The starting design was an 88-residue minibinder that lay with its second and third helices against a mostly helical patch of the target, the phenylalanine--tRNA ligase alpha subunit from Bacillota. Every structure and binding outcome described here came from computation, not from experiment.

Target sequence: MSNLKKIENVKSCVCRNLRMTTRITTQYFDQIFQTVGIPAAQFSLLSDIASRENVTITELAEILLMDQTTVTRNIEILRKKGYVLVRTDDNDSRRKCISISDSGLQKLNEAMPKWNEVQTLIEQEIGTEKLEEFLKTLAQIQKFINKVSTP

Starting binder sequence: MSVPERLFNYFMRRFRREIARLIKRYPGKARKLELVLRHAEKGLGEYVAYHRRRNPKSTPKAEARLARSMAEYFDFVLEFAKTIAKRN

Here is the predicted structure of the unmutated complex.
Amino acid sequence: MSNLKKIENVKSCVCRNLRMTTRITTQYFDQIFQTVGIPAAQFSLLSDIASRENVTITELAEILLMDQTTVTRNIEILRKKGYVLVRTDDNDSRRKCISISDSGLQKLNEAMPKWNEVQTLIEQEIGTEKLEEFLKTLAQIQKFINKVSTP
Amino acid sequence: MSVPERLFNYFMRRFRREIARLIKRYPGKARKLELVLRHAEKGLGEYVAYHRRRNPKSTPKAEARLARSMAEYFDFVLEFAKTIAKRN
């Protein structure tokens, strides 16, 4: 009764809106990536690995704001496809180092023009300056929530 | 020659020069580096093709965006080539 106005305010919830945006943008990226043969989530993870010559599961989980179990599962998928190499640290057999393979780098090369199509479309629709401000705001939210959530 | 064709030729000349430099330093990787060059040519062609589909009039603003995108792609592929060249 007295809370109908407060219910309408929930529609501005950051979490709700990010989930909705992620869902539809991921679906659209996946459509464009059909000719490349990898889904958007695999492209994104592969690009994060490529930008770091050698990275551990722990480091990758911290970078991606994901739990290690999820990272491990996704890495195994890419390893089975031949896109990443997994090497055990000589000094610690439980420490696994992840690097992108030659085949993984080539897959990224194939995907980059398709990624550019979608990125350019979005940039043309909302404008370069607005897109840059939006990405900065996302980074600010990630940094803040990560800080307040870490013991 | 159109701006997209000039950009394509420009980046292809730079790719050829950089790949030749890498092959001279890492001759055992020549075959892999030539493959990188071949795929880079295909990729740059896709950038031009997409530009032409979206911008049939090829305005200066659209051409600047194409140049920026191709430069970013060039930097990425060059880092890829260096990674392949140094790998054992």

At one end of the interface, binder K32 and R87 formed salt bridges with target D102. In the middle, binder Y47, Y73, F76 and F80 covered the target surface from L105 to N116, and at the far end binder Y50 and R53 met target E117. Each round made one swap in the template, meaning the best binder so far, and was judged against it.

In round 1, F76H on helix 3 was predicted to impair binding severely. The phenylalanine had rested against target L108, N109 and M112, whereas the histidine variant could not be placed on the target with confidence. A smaller, more polar ring probably suited this largely nonpolar patch poorly, and F76 was kept.

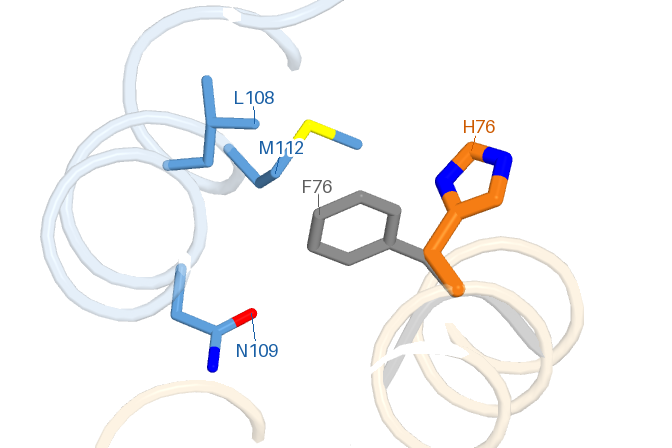
F76H laid onto the earlier design's pose, with the old side chain in gray, the new one in orange and target L108, N109 and M112 in blue. Each close-up shows one of several predicted models, with close polar atoms joined by dashes; a bond that most other predictions lack is treated as absent in the text.

Round 2 made Y50F on helix 2, which was expected to enhance affinity. Removing the hydroxyl cost a hydrogen bond to the backbone of target E117, but the ring stayed against E117 and T120 and now reached L121, as did binder R54. Nonpolar contact seemed more valuable here than the hydrogen bond. This variant became the template.

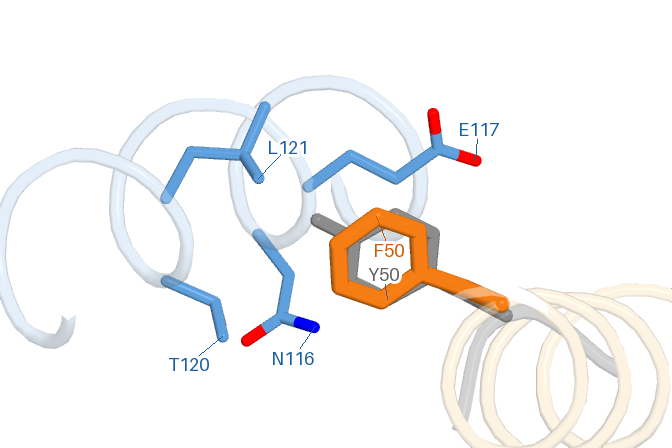
Y50F beside target N116, E117, T120 and L121.

With Y47I on helix 2, the round 3 variant was predicted to bind more weakly and was dropped. Tyrosine had spanned target P113 and N116, but the shorter, branched isoleucine reached only P113. The salt bridge from binder E46 to target K114 also disappeared, while binder R65 shifted from target Q124 to T120.

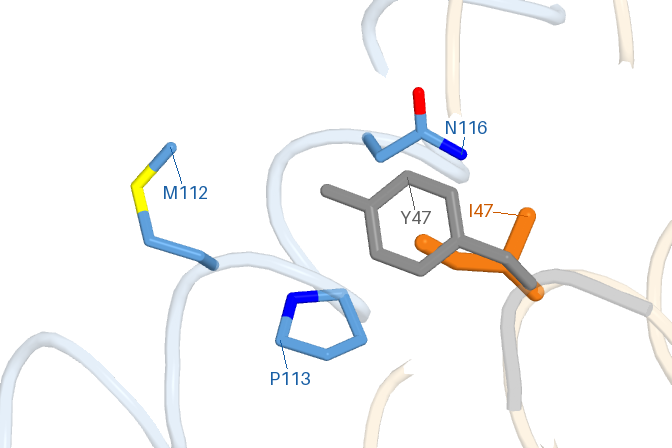
Y47I with target M112, P113 and N116.

R68H on helix 3, in round 4, left predicted binding about the same. The arginine had formed a salt bridge with target E123, and histidine made no lasting contact, so that charge pair apparently contributed little. The template was unchanged.

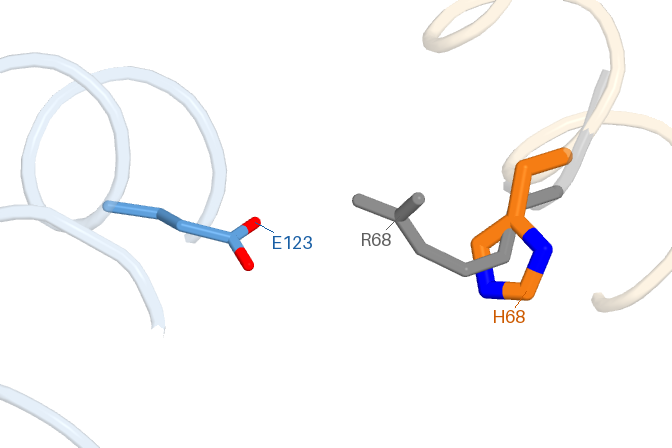
R68H near target E123.

Round 5 tested Y47F, which was level with the template by the score. Phenylalanine covered target P113 and N116 as tyrosine had, suggesting that the ring mattered more than its hydroxyl. The swap was not carried forward.

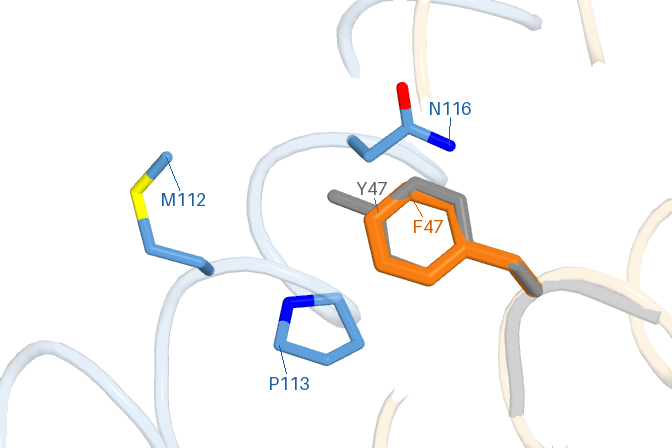
Y47F alongside target M112, P113 and N116.

Y47L, in round 6, was expected to reduce affinity sharply. The tyrosine's packing on target P113 and N116 gave way to a complex with no reliable pose. Hydrophobicity alone appeared unable to replace the flat ring, although the contacts did not show why leucine fared worse than isoleucine. Y47 stayed.

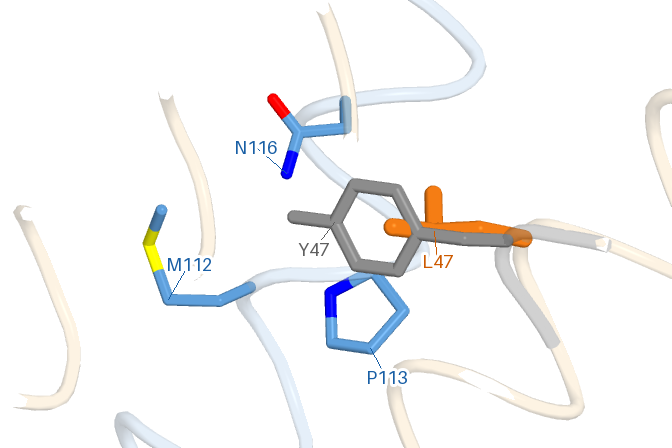
Y47L shown with target M112, P113 and N116.

In round 7, H39T on helix 2 was predicted to improve binding. Histidine had packed against target Q106 and hydrogen-bonded to it, while threonine lay against target N109 and E110. Binder L35, V77 and I84 gained contacts with target Q106, N109 and D102, respectively, though binder R54 lost a hydrogen bond to target Q124. The smaller side chain may have let both helices settle closer. T39 joined F50 in the template.

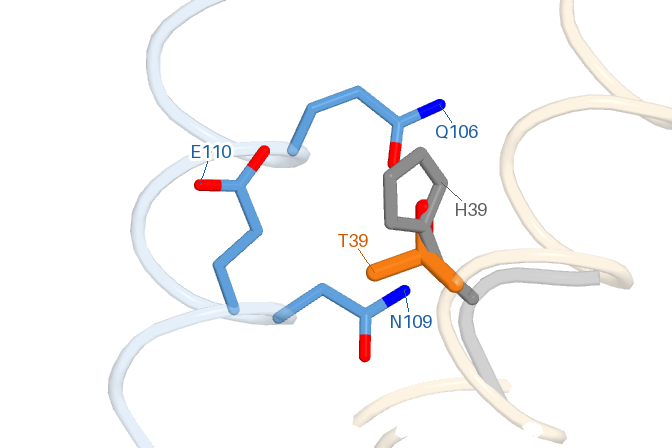
H39T among target Q106, N109 and E110.

The round 8 swap, A40L on helix 2, was inferior by the score and was discarded. Alanine had only grazed target N109, and leucine found no stable partner. New hydrogen bonds from binder T39 to target Q106 and from binder Y73 to the target N109 backbone did not compensate. The added bulk may have disturbed the fit, but the contacts gave no clear cause.

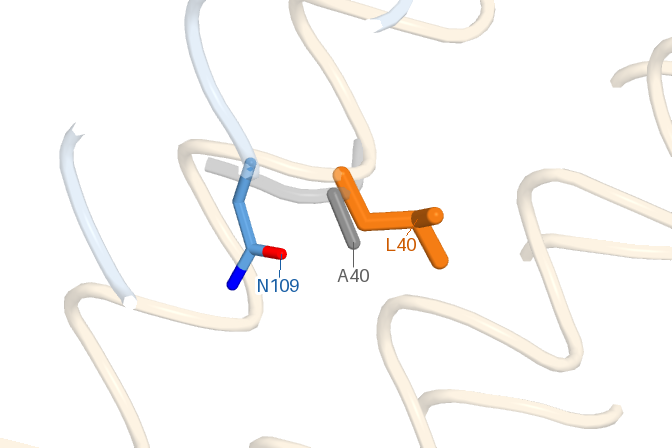
A40L near target N109.

Round 9 introduced Y47H, which was predicted to impair binding. Like isoleucine, histidine held target P113 but not N116, and binder S69 also lost its hydrogen bond to N116. Taken together, the swaps at this position pointed to a need for a six-membered aromatic ring, and the template retained its tyrosine.

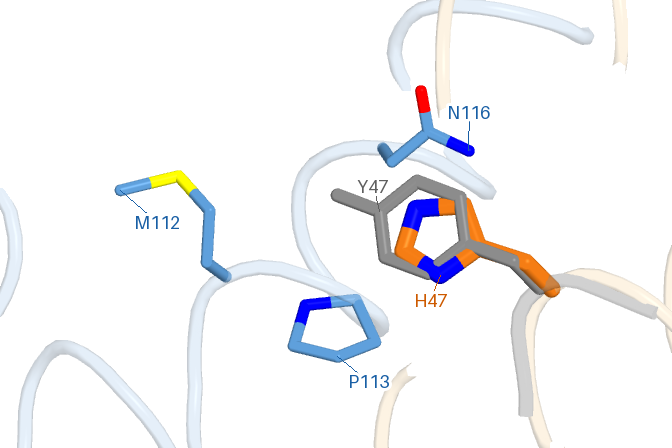
Y47H beside target M112, P113 and N116.

No real change in affinity was expected from S69I on helix 3 in round 10. Isoleucine replaced the hydrogen bond to target N116 with packing on the same residue. Binder Y47 and N55 gained hydrogen bonds to target T120 and Q124, while binder E46 lost its contacts with target P113 and K114 and moved away from the like charge of E117. These shifts may have cancelled out, and S69 remained.

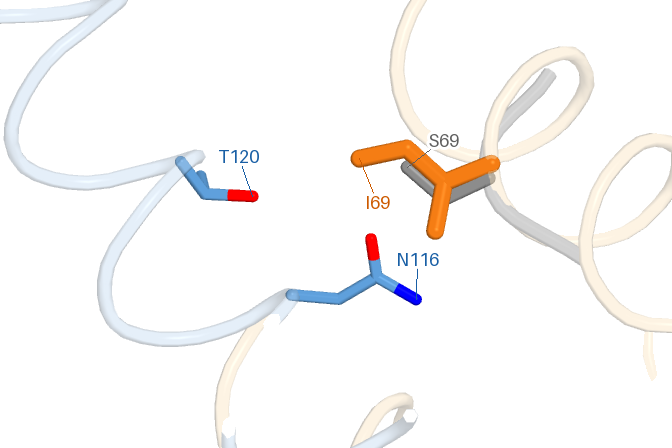
S69I with target N116 and T120.

In round 11, the variant carrying R65Y on helix 3 was predicted to bind about as tightly as the template. Arginine had leaned on target Q124, whereas tyrosine packed against and hydrogen-bonded to target T120 and E123. Binder K32 lost packing on target D102 and binder S69 lost its bond to target N116, perhaps offsetting the gain. The swap was not adopted.

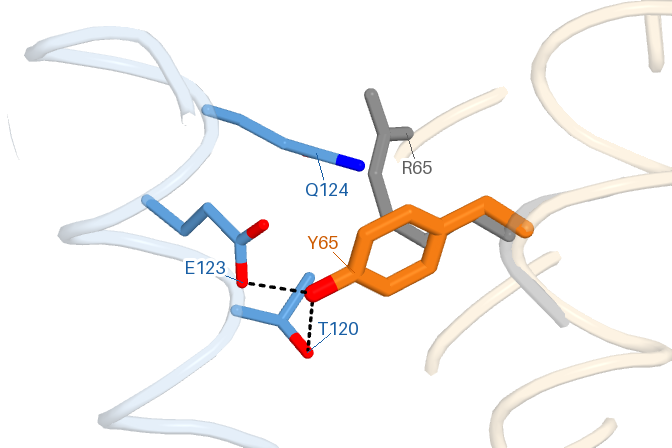
R65Y among target T120, E123 and Q124.

I84F on helix 3, in round 12, was expected to reduce affinity. Isoleucine had touched target D102 and L105, but phenylalanine kept only D102. Binder T83 also came off L105, and binder F80 came off target N109. Despite new hydrogen bonds from binder T39 and Y73, the larger ring seemed to prop this end of the helix away from the target, and I84 was kept.

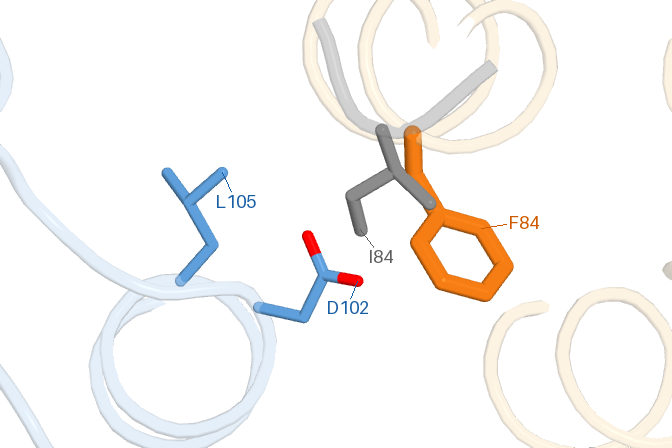
I84F beside target D102 and L105.

Round 13 made F80N on helix 3, and the variant was predicted to bind far more tightly. Phenylalanine had lain across target L105, L108 and N109. Asparagine kept the L105 contact and hydrogen-bonded to N109, a natural partner for an amide.

Nearby, binder F76 gained contact with target L108, and the hydrogen bond from binder Y73 moved to the backbone of target N109. Binder R54 regained its bond to target Q124, while binder S69 lost its bond to target N116. A compact polar residue plausibly satisfied N109 while leaving room for the neighbouring rings. N80 entered the template.

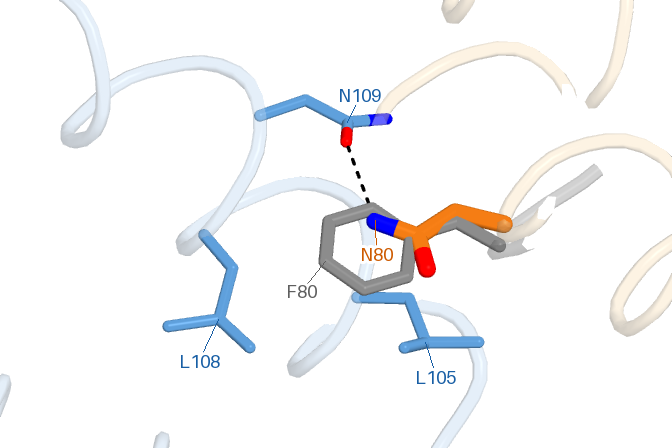
F80N with target L105, L108 and N109.

V36T on helix 2, in round 14, was neutral by the score. Valine had packed against target Q106, and the similarly shaped threonine hydrogen-bonded to it instead. The exchange appeared to be an even one, and V36 stayed.

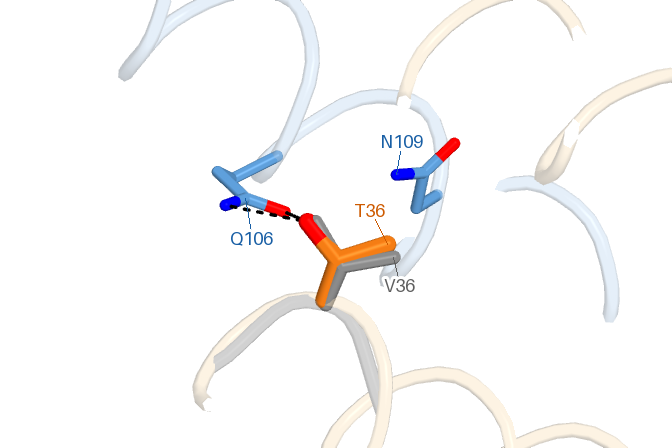
V36T near target Q106 and N109.

In round 15, I84Y was far inferior by the score and was rejected. Tyrosine kept contact with target D102 and L105 and added a hydrogen bond to D102, but gave up the isoleucine's contact with target Q106. Binder N80 and K32 lost hydrogen bonds to target N109 and Q106, and binder T83 again left target L105. As with phenylalanine, a bulky ring seemed to displace its neighbours, at a cost that new bonds from binder T39 and S69 did not repay.

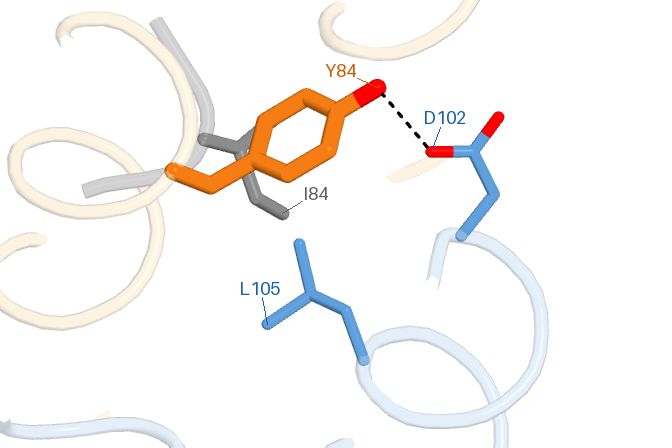
I84Y with target D102 and L105, the old binder laid onto the new pose.

Round 16 tested R54L on helix 2, with little expected effect on affinity. Arginine had lain against target L121 and hydrogen-bonded to Q124, whereas leucine only brushed target T120, L121 and Q124. These peripheral contacts appeared dispensable, and the template did not change.

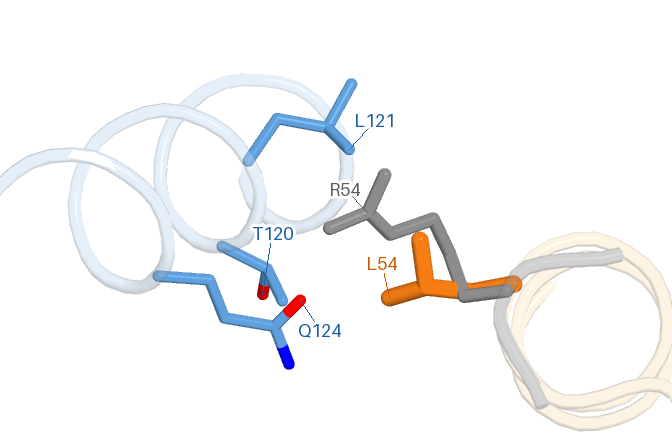
R54L near target T120, L121 and Q124.

Predicted binding held steady with R54M in round 17. Methionine preserved the packing on target L121 without the hydrogen bond to Q124, again suggesting that this bond added little. R54 was retained.

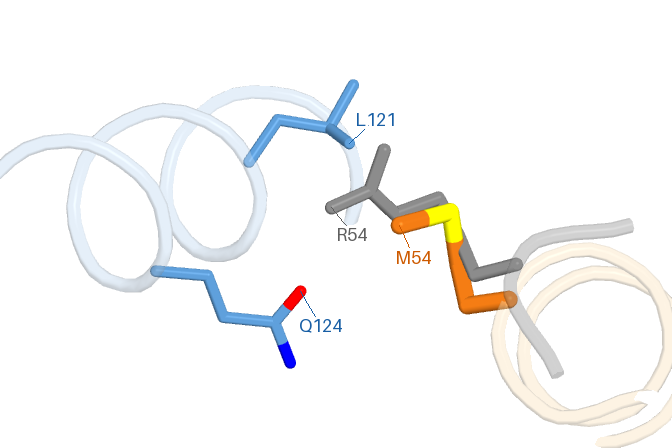
R54M beside target L121 and Q124.

In round 18, K32A on helix 2 was comparable to the template by the score. Alanine lost the lysine's packing and salt bridge with target D102 but kept the backbone hydrogen bond to target Q106. The charge may have been redundant because binder R87 also paired with D102. The swap was set aside.

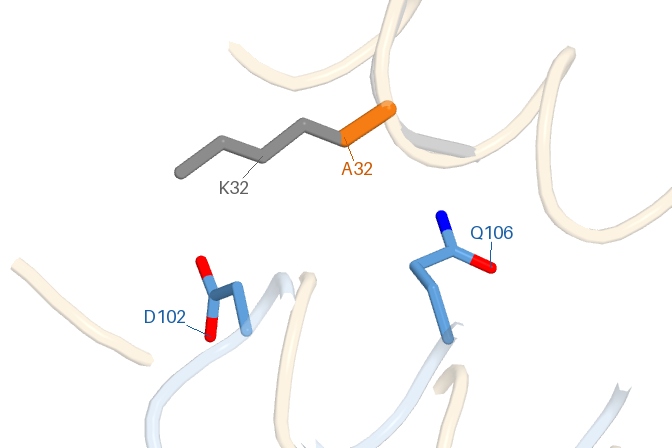
K32A with target D102 and Q106.

V36S, in round 19, was predicted neither to improve nor to impair binding. Like threonine, serine traded the valine's packing on target Q106 for a hydrogen bond, so small side chains of either polarity seemed acceptable. The template kept valine.

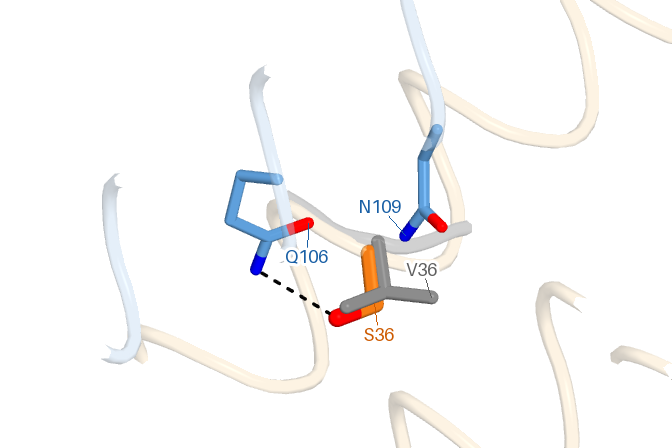
V36S alongside target Q106 and N109.

The best design overall was the round 13 variant, which carried Y50F, H39T and F80N. It was predicted to bind far more tightly than the starting design, and its interface was modelled with confidence.

Final binder sequence: MSVPERLFNYFMRRFRREIARLIKRYPGKARKLELVLRTAEKGLGEYVAFHRRRNPKSTPKAEARLARSMAEYFDFVLENAKTIAKRN

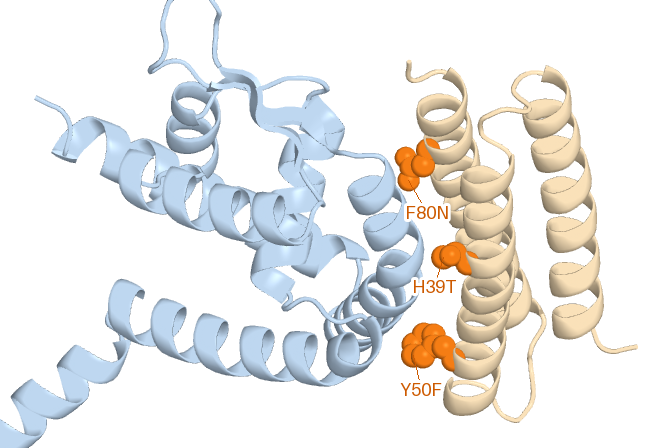
The whole final complex, with the target in pale blue, the binder in pale orange and the side chains that differ from the start as orange spheres.

Against this target, the predictions favored aromatic rings along the exposed helix: binder F76 on target L108 and M112, tyrosine or phenylalanine at binder position 47 on target P113 and N116, and binder F50 on target E117, T120 and L121. Around target N109 they favored compact polar residues, with threonine at binder position 39 and, above all, asparagine at 80. Isoleucine was preferred at binder position 84, next to target D102 and L105. Binder Y73 and the salt bridges from binder E46, R53 and R87 also belonged to the modelled interface, but these residues were never swapped.

Binder positions 32, 36, 54, 65, 68 and 69 tolerated the swaps tried. The predictions disfavored histidine at 76, aliphatic residues or histidine at 47, leucine at 40 and aromatic bulk at 84. In general they favored side chains that fitted their site and left their neighbours seated, while an extra hydrogen bond was no guarantee of tighter predicted binding.